The binder covered a broad, varied surface on a bacterial N-acetyltransferase. Exposed aromatic rings from the target's helices, strands and loops made up much of it, along with a pair of glutamates and a largely hydrophobic pocket. The binder, a 94-residue miniprotein, met this surface with its helices and a C-terminal tail.

Target sequence: MTTTALCLTSRLRLRAFQPADAAAFAAYRAHPEVARFQSWEPYSAEQSAAFVAAQTGASIPAAPGSWVQIAIARPDTDELLGDCALCLNADEPRQAEIGITLAPGQQGQGYATEALRALLSYCFGELGLHRVVAVTDCLNEGSVRLLGRVGMRREAHFRQNIWFKGSWGDEYVFALLREEWPGIAG

Starting binder sequence: MSGKMSRMARLLQEGAEAFAILYDPDSTKLEVDDASLRLAQINRALLGIQDRRRRFGPGGVSPEQVEEEERDFRLFQRAWREARDEGLLFIQLV

Predicted complex (target, then binder):
Amino acid sequence: MTTTALCLTSRLRLRAFQPADAAAFAAYRAHPEVARFQSWEPYSAEQSAAFVAAQTGASIPAAPGSWVQIAIARPDTDELLGDCALCLNADEPRQAEIGITLAPGQQGQGYATEALRALLSYCFGELGLHRVVAVTDCLNEGSVRLLGRVGMRREAHFRQNIWFKGSWGDEYVFALLREEWPGIAG
Amino acid sequence: MSGKMSRMARLLQEGAEAFAILYDPDSTKLEVDDASLRLAQINRALLGIQDRRRRFGPGGVSPEQVEEEERDFRLFQRAWREARDEGLLFIQLV
């Protein structure tokens, strides 16, 4: 095994990226359905390999203020299904921001909910964090429903705070405190 | 040794550094994408500080420093909007 699991669920393995992930990562990040609320350009094969190499060498979590991506894989085949992301707050590293992306063919099966619950368990358990936040475009209804399903509360509605493709949009901020997470003693 | 900076001033400085990465022709796509995510975080933090100052006052920051920082934030927001229009940012993770 080339990569140690960060955590396991019944159907998912959250782990560090590995070199074999590069092609799948590039493909799903470039897919229009995934990029709908993003403004990135597709990575070349060389850029994808470089990204994966950088993530393979990165600590999880990264230094406060820096993002790290965490692979979401199938435990039996190690197939990359998507990624989640974690950034400890630069000013208060007991707080973090998280994100998640699934490959288009992997949506609609509860994998996002399962992966996000695993990440939250890692954040509040292993890392002992105080507070976790996620930010989403208010029009991203799937993300809004997902964040609510995992127990995160909407704490903010930023009106017209994001300039995206020629118009102003709104963001929601969702948050969860350690004391609100089931199974945490304190 | 530099003096103590307000949180808003530190964030604005970090923002300027991230914009420098964004526009440096030698930056890799990974560096640009990381700077883009950091800029989104900085923008939200700056909006929160501005809202708290509106509601509760500026704390120990002088009126002159507040005015300077708000001017710099408007410049930050203009630069951030222009970078998004050019397709240089990706900032939505969920």

The structures and outcomes here were all computed, so a prediction rather than an experiment settled each ranking. Every variant carried one or two swaps in the binder and was compared with the baseline, meaning the best design up to that point.

The first variant was Arg10Asn, in helix 1, where the arginine formed a salt bridge with the target's Asp91. It ranked worse than the starting design and could not be placed reliably on the target. Asparagine is short and neutral, so losing the charge pair was a plausible cause.

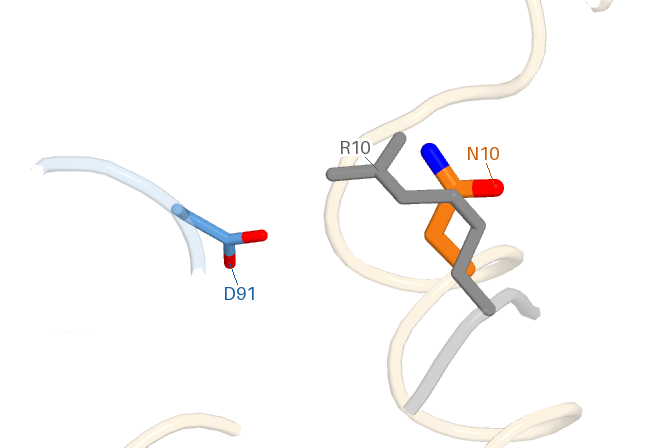
Arg10Asn beside the target's Asp91, with the old side chain in gray, the new one in orange and the target in blue. These views use one predicted model apiece and draw its polar contacts as dashes; the description keeps to bonds found in a majority of the models.

Phe90His changed a tail residue that rested against the target's Trp40. Predicted binding was reduced, and no dependable bound structure emerged. Histidine is smaller and more polar than phenylalanine, and the starting interface may have had too little support elsewhere to absorb a poorer ring contact.

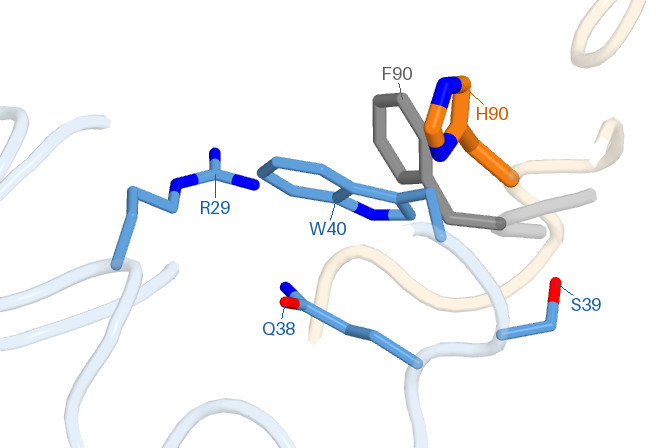
Phe90His with the target's Arg29, Gln38, Ser39 and Trp40.

Phe90Trp put a larger ring in place of the same phenylalanine, next to the target's Trp40. This variant also ranked worse. Its position on the target was uncertain, so contacts could not explain the result, but aromatic character alone did not seem to be enough.

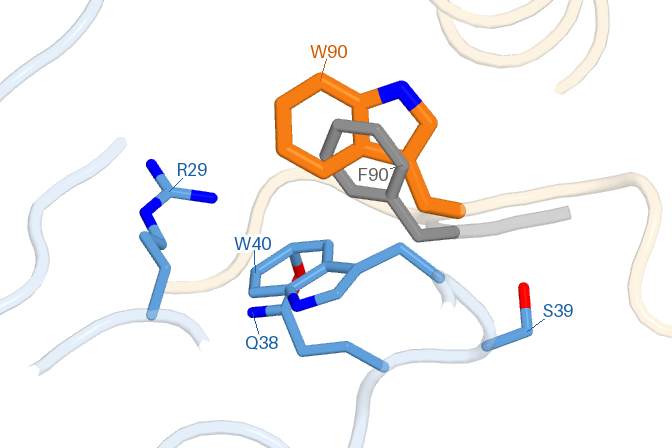
Phe90Trp near target residues Arg29, Gln38, Ser39 and Trp40.

Val94Gln altered the tip of the tail. The valine sat in the target pocket formed by Gly99, Ala134, Ser143 and Leu147, while its backbone hydrogen-bonded to Thr136, Asn140 and Ser143. Predicted affinity was lower, and the starting design remained the baseline. There was no trustworthy complex to inspect, though a polar amide would probably be costly to bury in such a greasy pocket.

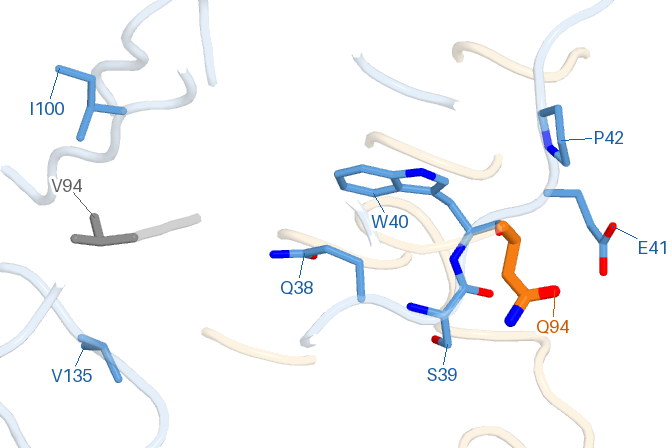
Val94Gln, overlaid on the earlier design's pose, with target residues Gln38 through Pro42, Ile100 and Val135.

In helix 2, Asp34Gln replaced an aspartate that only grazed the target's Trp67. The variant ranked far better and became the baseline. Gln34 lay against Trp67 and hydrogen-bonded to its backbone, although the binder's Gln41 lost its own contact with that tryptophan and its Leu47 lost one with the target's Asn161. Glutamine is a carbon longer, uncharged and able to donate a hydrogen bond, which likely let it engage both the ring and the main chain.

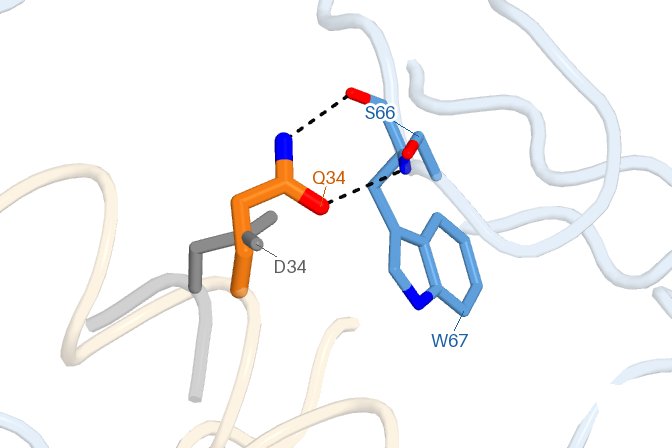
Asp34Gln next to the target's Ser66 and Trp67.

Lys29Phe/Asp33Phe changed two more positions on helix 2. The lysine had leaned on the target's Tyr43 and Gln47, and the aspartate had hydrogen-bonded to Tyr43. Predicted binding was improved, and both swaps were carried forward. Phe29 kept the lysine's partners and added the target's Phe51, while Phe33 traded the hydrogen bond for packing against Phe51 and Gln69. The binder's Leu30, Gln34 and Phe90 also picked up the target's Ala54, Ser66 and Tyr43, respectively. Nonpolar side chains probably suited this aromatic patch better than charged ones, though the gain could not be assigned to either swap alone.

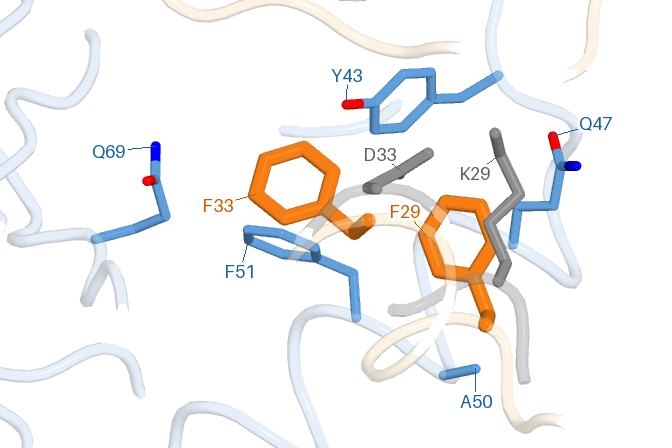
Lys29Phe/Asp33Phe with the target's Tyr43, Gln47, Ala50, Phe51 and Gln69.

Arg38Glu/Val94Ser reversed the charge of a helix 2 residue that skimmed the target's Ala90, and replaced the valine nestled among the target's Gly99, Ile100, Ala134 and Leu147. Predicted affinity was far lower. Glu38 found no lasting partner, and Ser94 made only glancing contacts, without the valine's backbone hydrogen bonds. The binder's neighboring Leu93 also came off the target's Val135. A small polar serine probably failed to hold the tail in its pocket, but the charge reversal may have contributed.

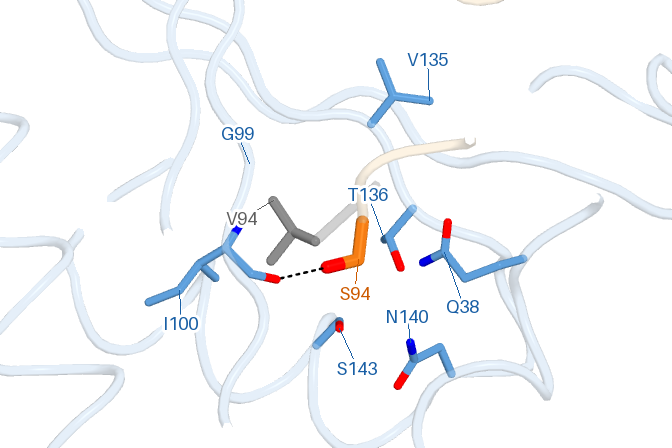
Val94Ser among target residues Gln38, Gly99, Ile100, Val135, Thr136, Asn140 and Ser143.

Gln34Trp exchanged the glutamine that touched the target's Ser66 and Trp67 and bonded to the Trp67 backbone. It ranked far worse. The new tryptophan still met Trp67, but the hydrogen bond and the Ser66 contact were gone, and the binder's Phe90, Gln92 and Leu93 each lost some packing. Taken with the aspartate result, this suggested that the site rewarded a well-placed hydrogen bond more than a large surface.

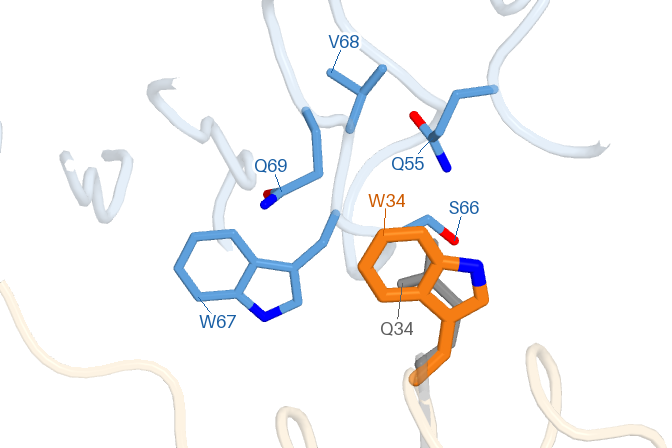
Gln34Trp with the target's Gln55, Ser66, Trp67, Val68 and Gln69.

Pro58Ser/Arg84Ala combined a swap in a loop that had no regular contact with the target and one in helix 3, where the arginine hydrogen-bonded to the backbone of the target's Trp163. The pair was predicted to strengthen binding and joined the baseline. Ser58 stayed out of the interface, while Ala84 touched the target's Trp40 and made a backbone hydrogen bond to it. The binder's Trp80 now bonded to the Trp163 backbone, and its Leu89 and Phe90 gained packing against the target's Trp40 and Ser39. Removing a long side chain may have let its neighbors settle closer, although an indirect effect of the loop swap could not be excluded.

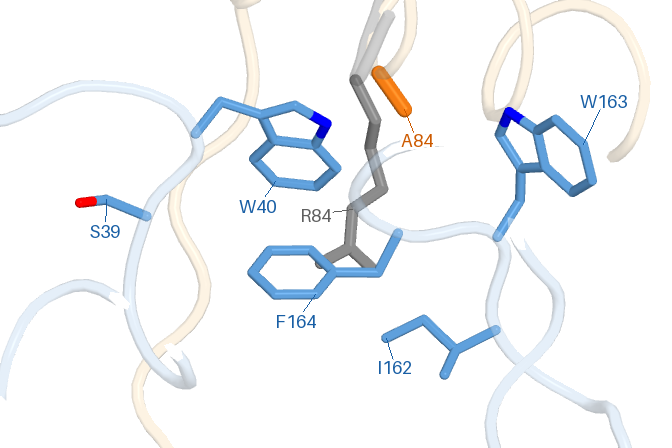
Arg84Ala with target residues Ser39, Trp40, Ile162, Trp163 and Phe164.

Leu37Asn placed a polar amide on helix 2 where leucine had lain against the target's Trp67. Predicted affinity was higher, so this swap was kept. Asn37 touched the same tryptophan, and the differences appeared elsewhere. The binder's Phe33 reached Trp67, its Ala84 moved from the target's Trp40 to Trp163, and its Phe90 exchanged the target's Ser39 for Gln47. The contacts at position 37 did not explain the gain, which may have come from a small shift in how the binder sat.

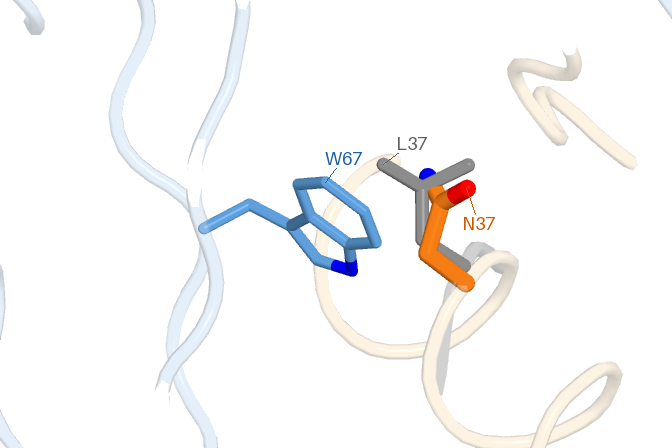
Leu37Asn beside the target's Trp67.

Val94Phe enlarged the terminal residue, which was tucked against the target's Gly99, Ala134 and Leu147. Predicted binding was essentially unchanged, and valine stayed. The ring reached further, adding the target's Ile100, Leu116, Ser143 and Leu146 as packing partners, but the backbone hydrogen bond to Thr136 was lost. The pocket apparently had room for a larger hydrophobic group without rewarding it.

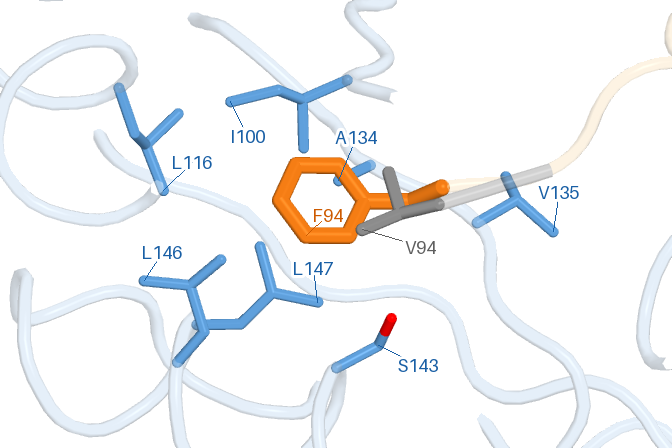
Val94Phe amid the target's Ile100, Leu116, Ala134, Val135, Ser143, Leu146 and Leu147.

One position earlier, Leu93Phe replaced a leucine that lay on the target's Val135 and hydrogen-bonded through its backbone to Gln38. The variant ranked about level with the baseline and was not kept. Phe93 preserved both interactions and added packing with the target's Gln38, Phe164 and Glu171, while the binder's Phe33 slipped off Trp67. Here too, touching more of the target brought no clear benefit.

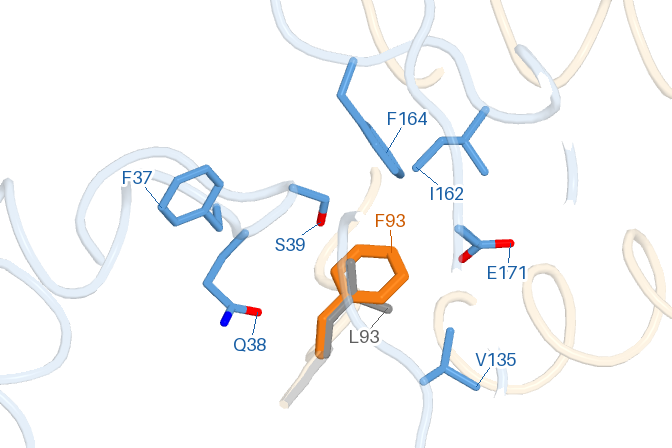
Leu93Phe with the target's Phe37, Gln38, Ser39, Val135, Ile162, Phe164 and Glu171.

Leu93Arg put a positive charge at that same site by the target's Gln38 and Val135. Predicted affinity hardly moved, so leucine remained. The arginine held on to the old contacts, formed salt bridges with the target's Asp137 and Glu171, and bonded to the backbone of Phe37. The cost of stripping water from the charges and ordering a flexible side chain may have canceled what these bonds offered.

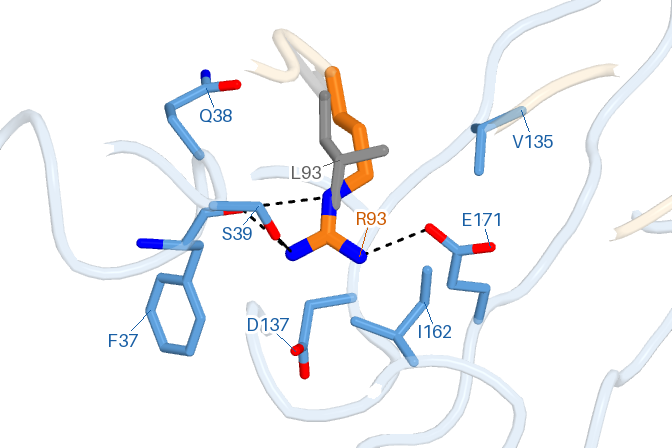
Leu93Arg with target residues including Phe37, Gln38, Val135, Asp137 and Glu171.

Phe90His/Leu93His brought two histidines into the tail. By now Phe90 touched the target's Trp40, Tyr43 and Gln47, while Leu93 still met Gln38 and Val135. The pair ranked about the same as the baseline and was set aside. His90 retained only Trp40, whereas His93 kept the leucine's contacts, added packing with the target's Thr136 and Glu171, and hydrogen-bonded to Glu171 and the Phe37 backbone. Phe90His alone had ranked worse in the starting design, so either His93 compensated or the improved interface had become more forgiving.

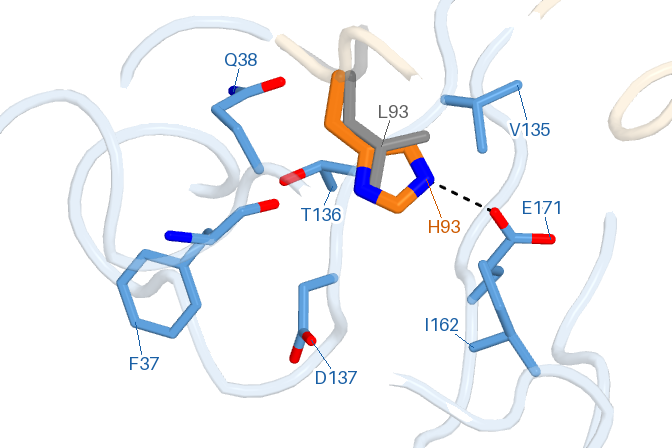
Leu93His with the target's Phe37, Gln38, Val135, Thr136, Asp137, Ile162 and Glu171.

Phe29Trp/Ala84Leu added bulk on two helices, where Phe29 touched the target's Tyr43, Gln47 and Phe51 and Ala84 touched its Trp163. The combination was predicted to weaken binding sharply. Trp29 kept the same partners and Leu84 added the target's Phe164. However, the binder's Asn43 and Trp80 lost their hydrogen bonds to the target backbone at Asn161 and Trp163, and its Phe33 parted from Trp67. Leucine may have wedged the binder away from the strand bearing Trp163, but neither swap was tried alone.

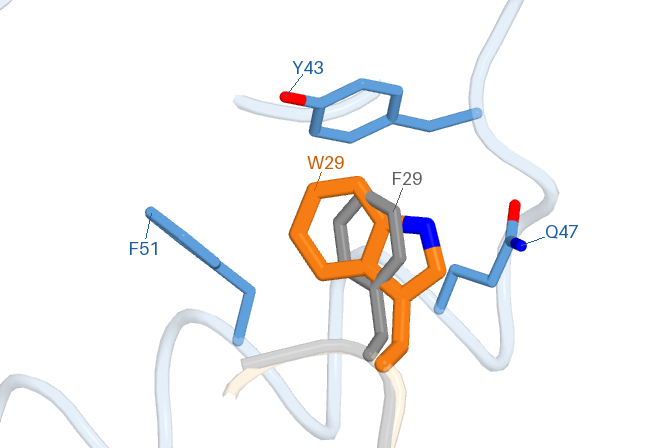
Phe29Trp facing the target's Tyr43, Gln47 and Phe51.

Phe29Val shrank the residue lying across the target's Tyr43, Gln47 and Phe51. Predicted binding was much the same, and the baseline kept its phenylalanine. Valine reached all of those partners, with some reshuffling elsewhere, including a new hydrogen bond from the binder's Gln92 to the target's Arg29. A modest hydrophobic side chain therefore seemed sufficient at position 29.

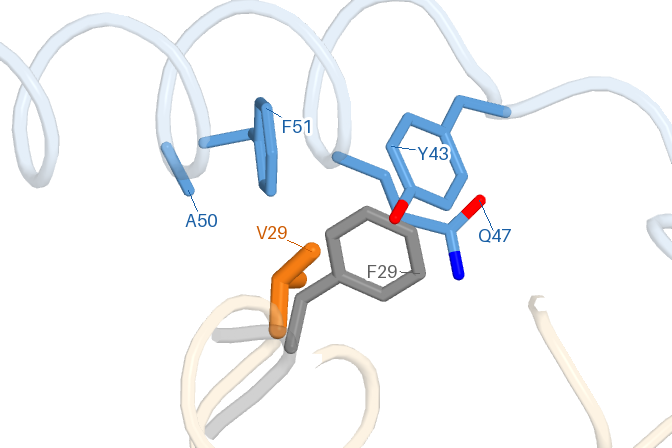
Phe29Val with the target's Tyr43, Gln47, Ala50 and Phe51.

Val32Arg/Leu75Ala changed residues in helices 2 and 3 that made no sustained contact with the target. The ranking barely shifted, and neither swap was retained. The new side chains also stayed clear of the interface, which probably explained why they mattered so little.

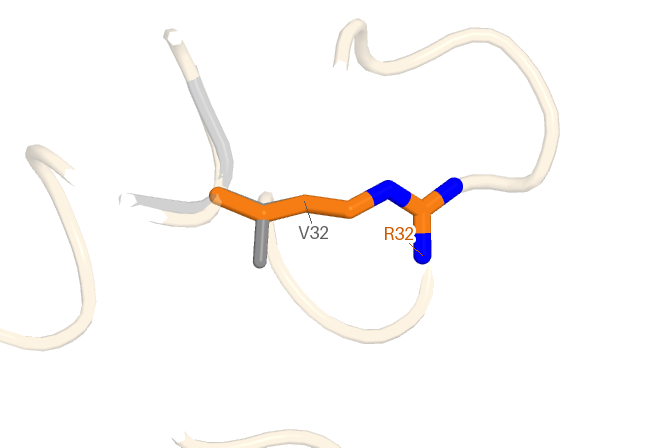
Val32Arg, with no target residue near enough to be drawn.

Gln92Ile removed a tail amide that hydrogen-bonded to the target's Gln69. Predicted affinity was about equal to that of the baseline, which stayed in place. Ile92 rested against the target's Trp67 instead, while the binder's Phe33 lost that contact and its Val94 lost the target's Ala134. Trading a polar interaction for a nonpolar one appeared to come out even.

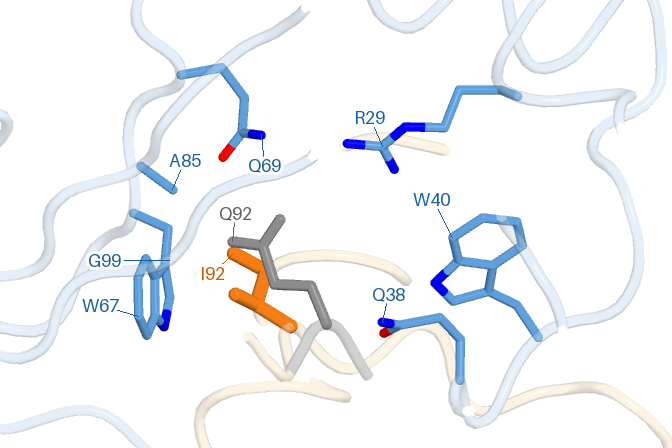
Gln92Ile among target residues Arg29, Gln38, Trp40, Trp67, Gln69, Ala85 and Gly99.

The best design overall carried Lys29Phe/Asp33Phe/Asp34Gln/Leu37Asn/Pro58Ser/Arg84Ala. It ranked far better than the start, and its interface was predicted with confidence.

Final binder sequence: MSGKMSRMARLLQEGAEAFAILYDPDSTFLEVFQASNRLAQINRALLGIQDRRRRFGSGGVSPEQVEEEERDFRLFQRAWREAADEGLLFIQLV

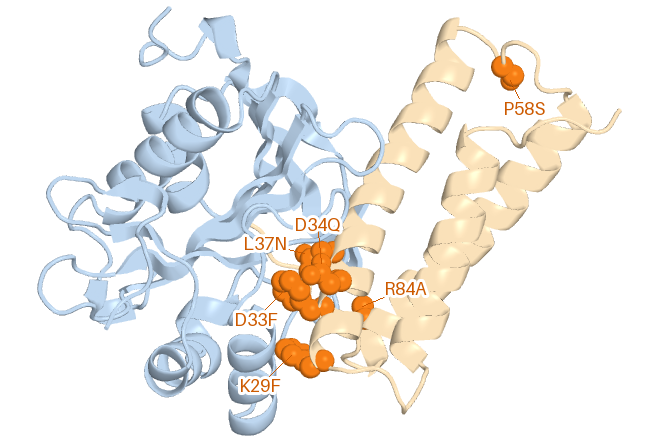
The whole final complex, with the target in pale blue, the binder in pale orange and the side chains that differ from the start as orange spheres.

Against this target, the predictions favored a binder whose helix 2 fitted the aromatic surface of Tyr43, Phe51 and Trp67. The clearest preference was for glutamine at binder position 34, able to touch Trp67 and bond to its backbone, where aspartate and tryptophan both ranked far lower. Asparagine was preferred to leucine at 37. Hydrophobic residues at 29 and 33 together outranked the charged pair, with valine serving as well as phenylalanine at 29.

Along the target strand bearing Trp163, the favored design had a small residue at binder position 84 and hydrogen bonds from Asn43 and Trp80 to the target backbone, although position 84 was only ever changed alongside another. The binder's Arg44 paired with the target's Glu97 and Glu171 but was never varied. Arginine at binder position 10 was preferred to asparagine in the starting design, even though its salt bridge was not part of the final interface.

In the tail, the predictions favored a hydrophobic residue at 94, either valine or phenylalanine, and phenylalanine was the safest choice at 90. Positions 92 and 93 were tolerant, with every residue tried at 93 keeping its backbone bond to the target's Gln38. The things to avoid were a polar side chain in the terminal pocket, a bulky ring at 34, and extra bulk at 29 and 84 together. Added contacts alone did not reliably raise predicted affinity, and every large drop came with the loss of hydrogen bonds involving the backbone.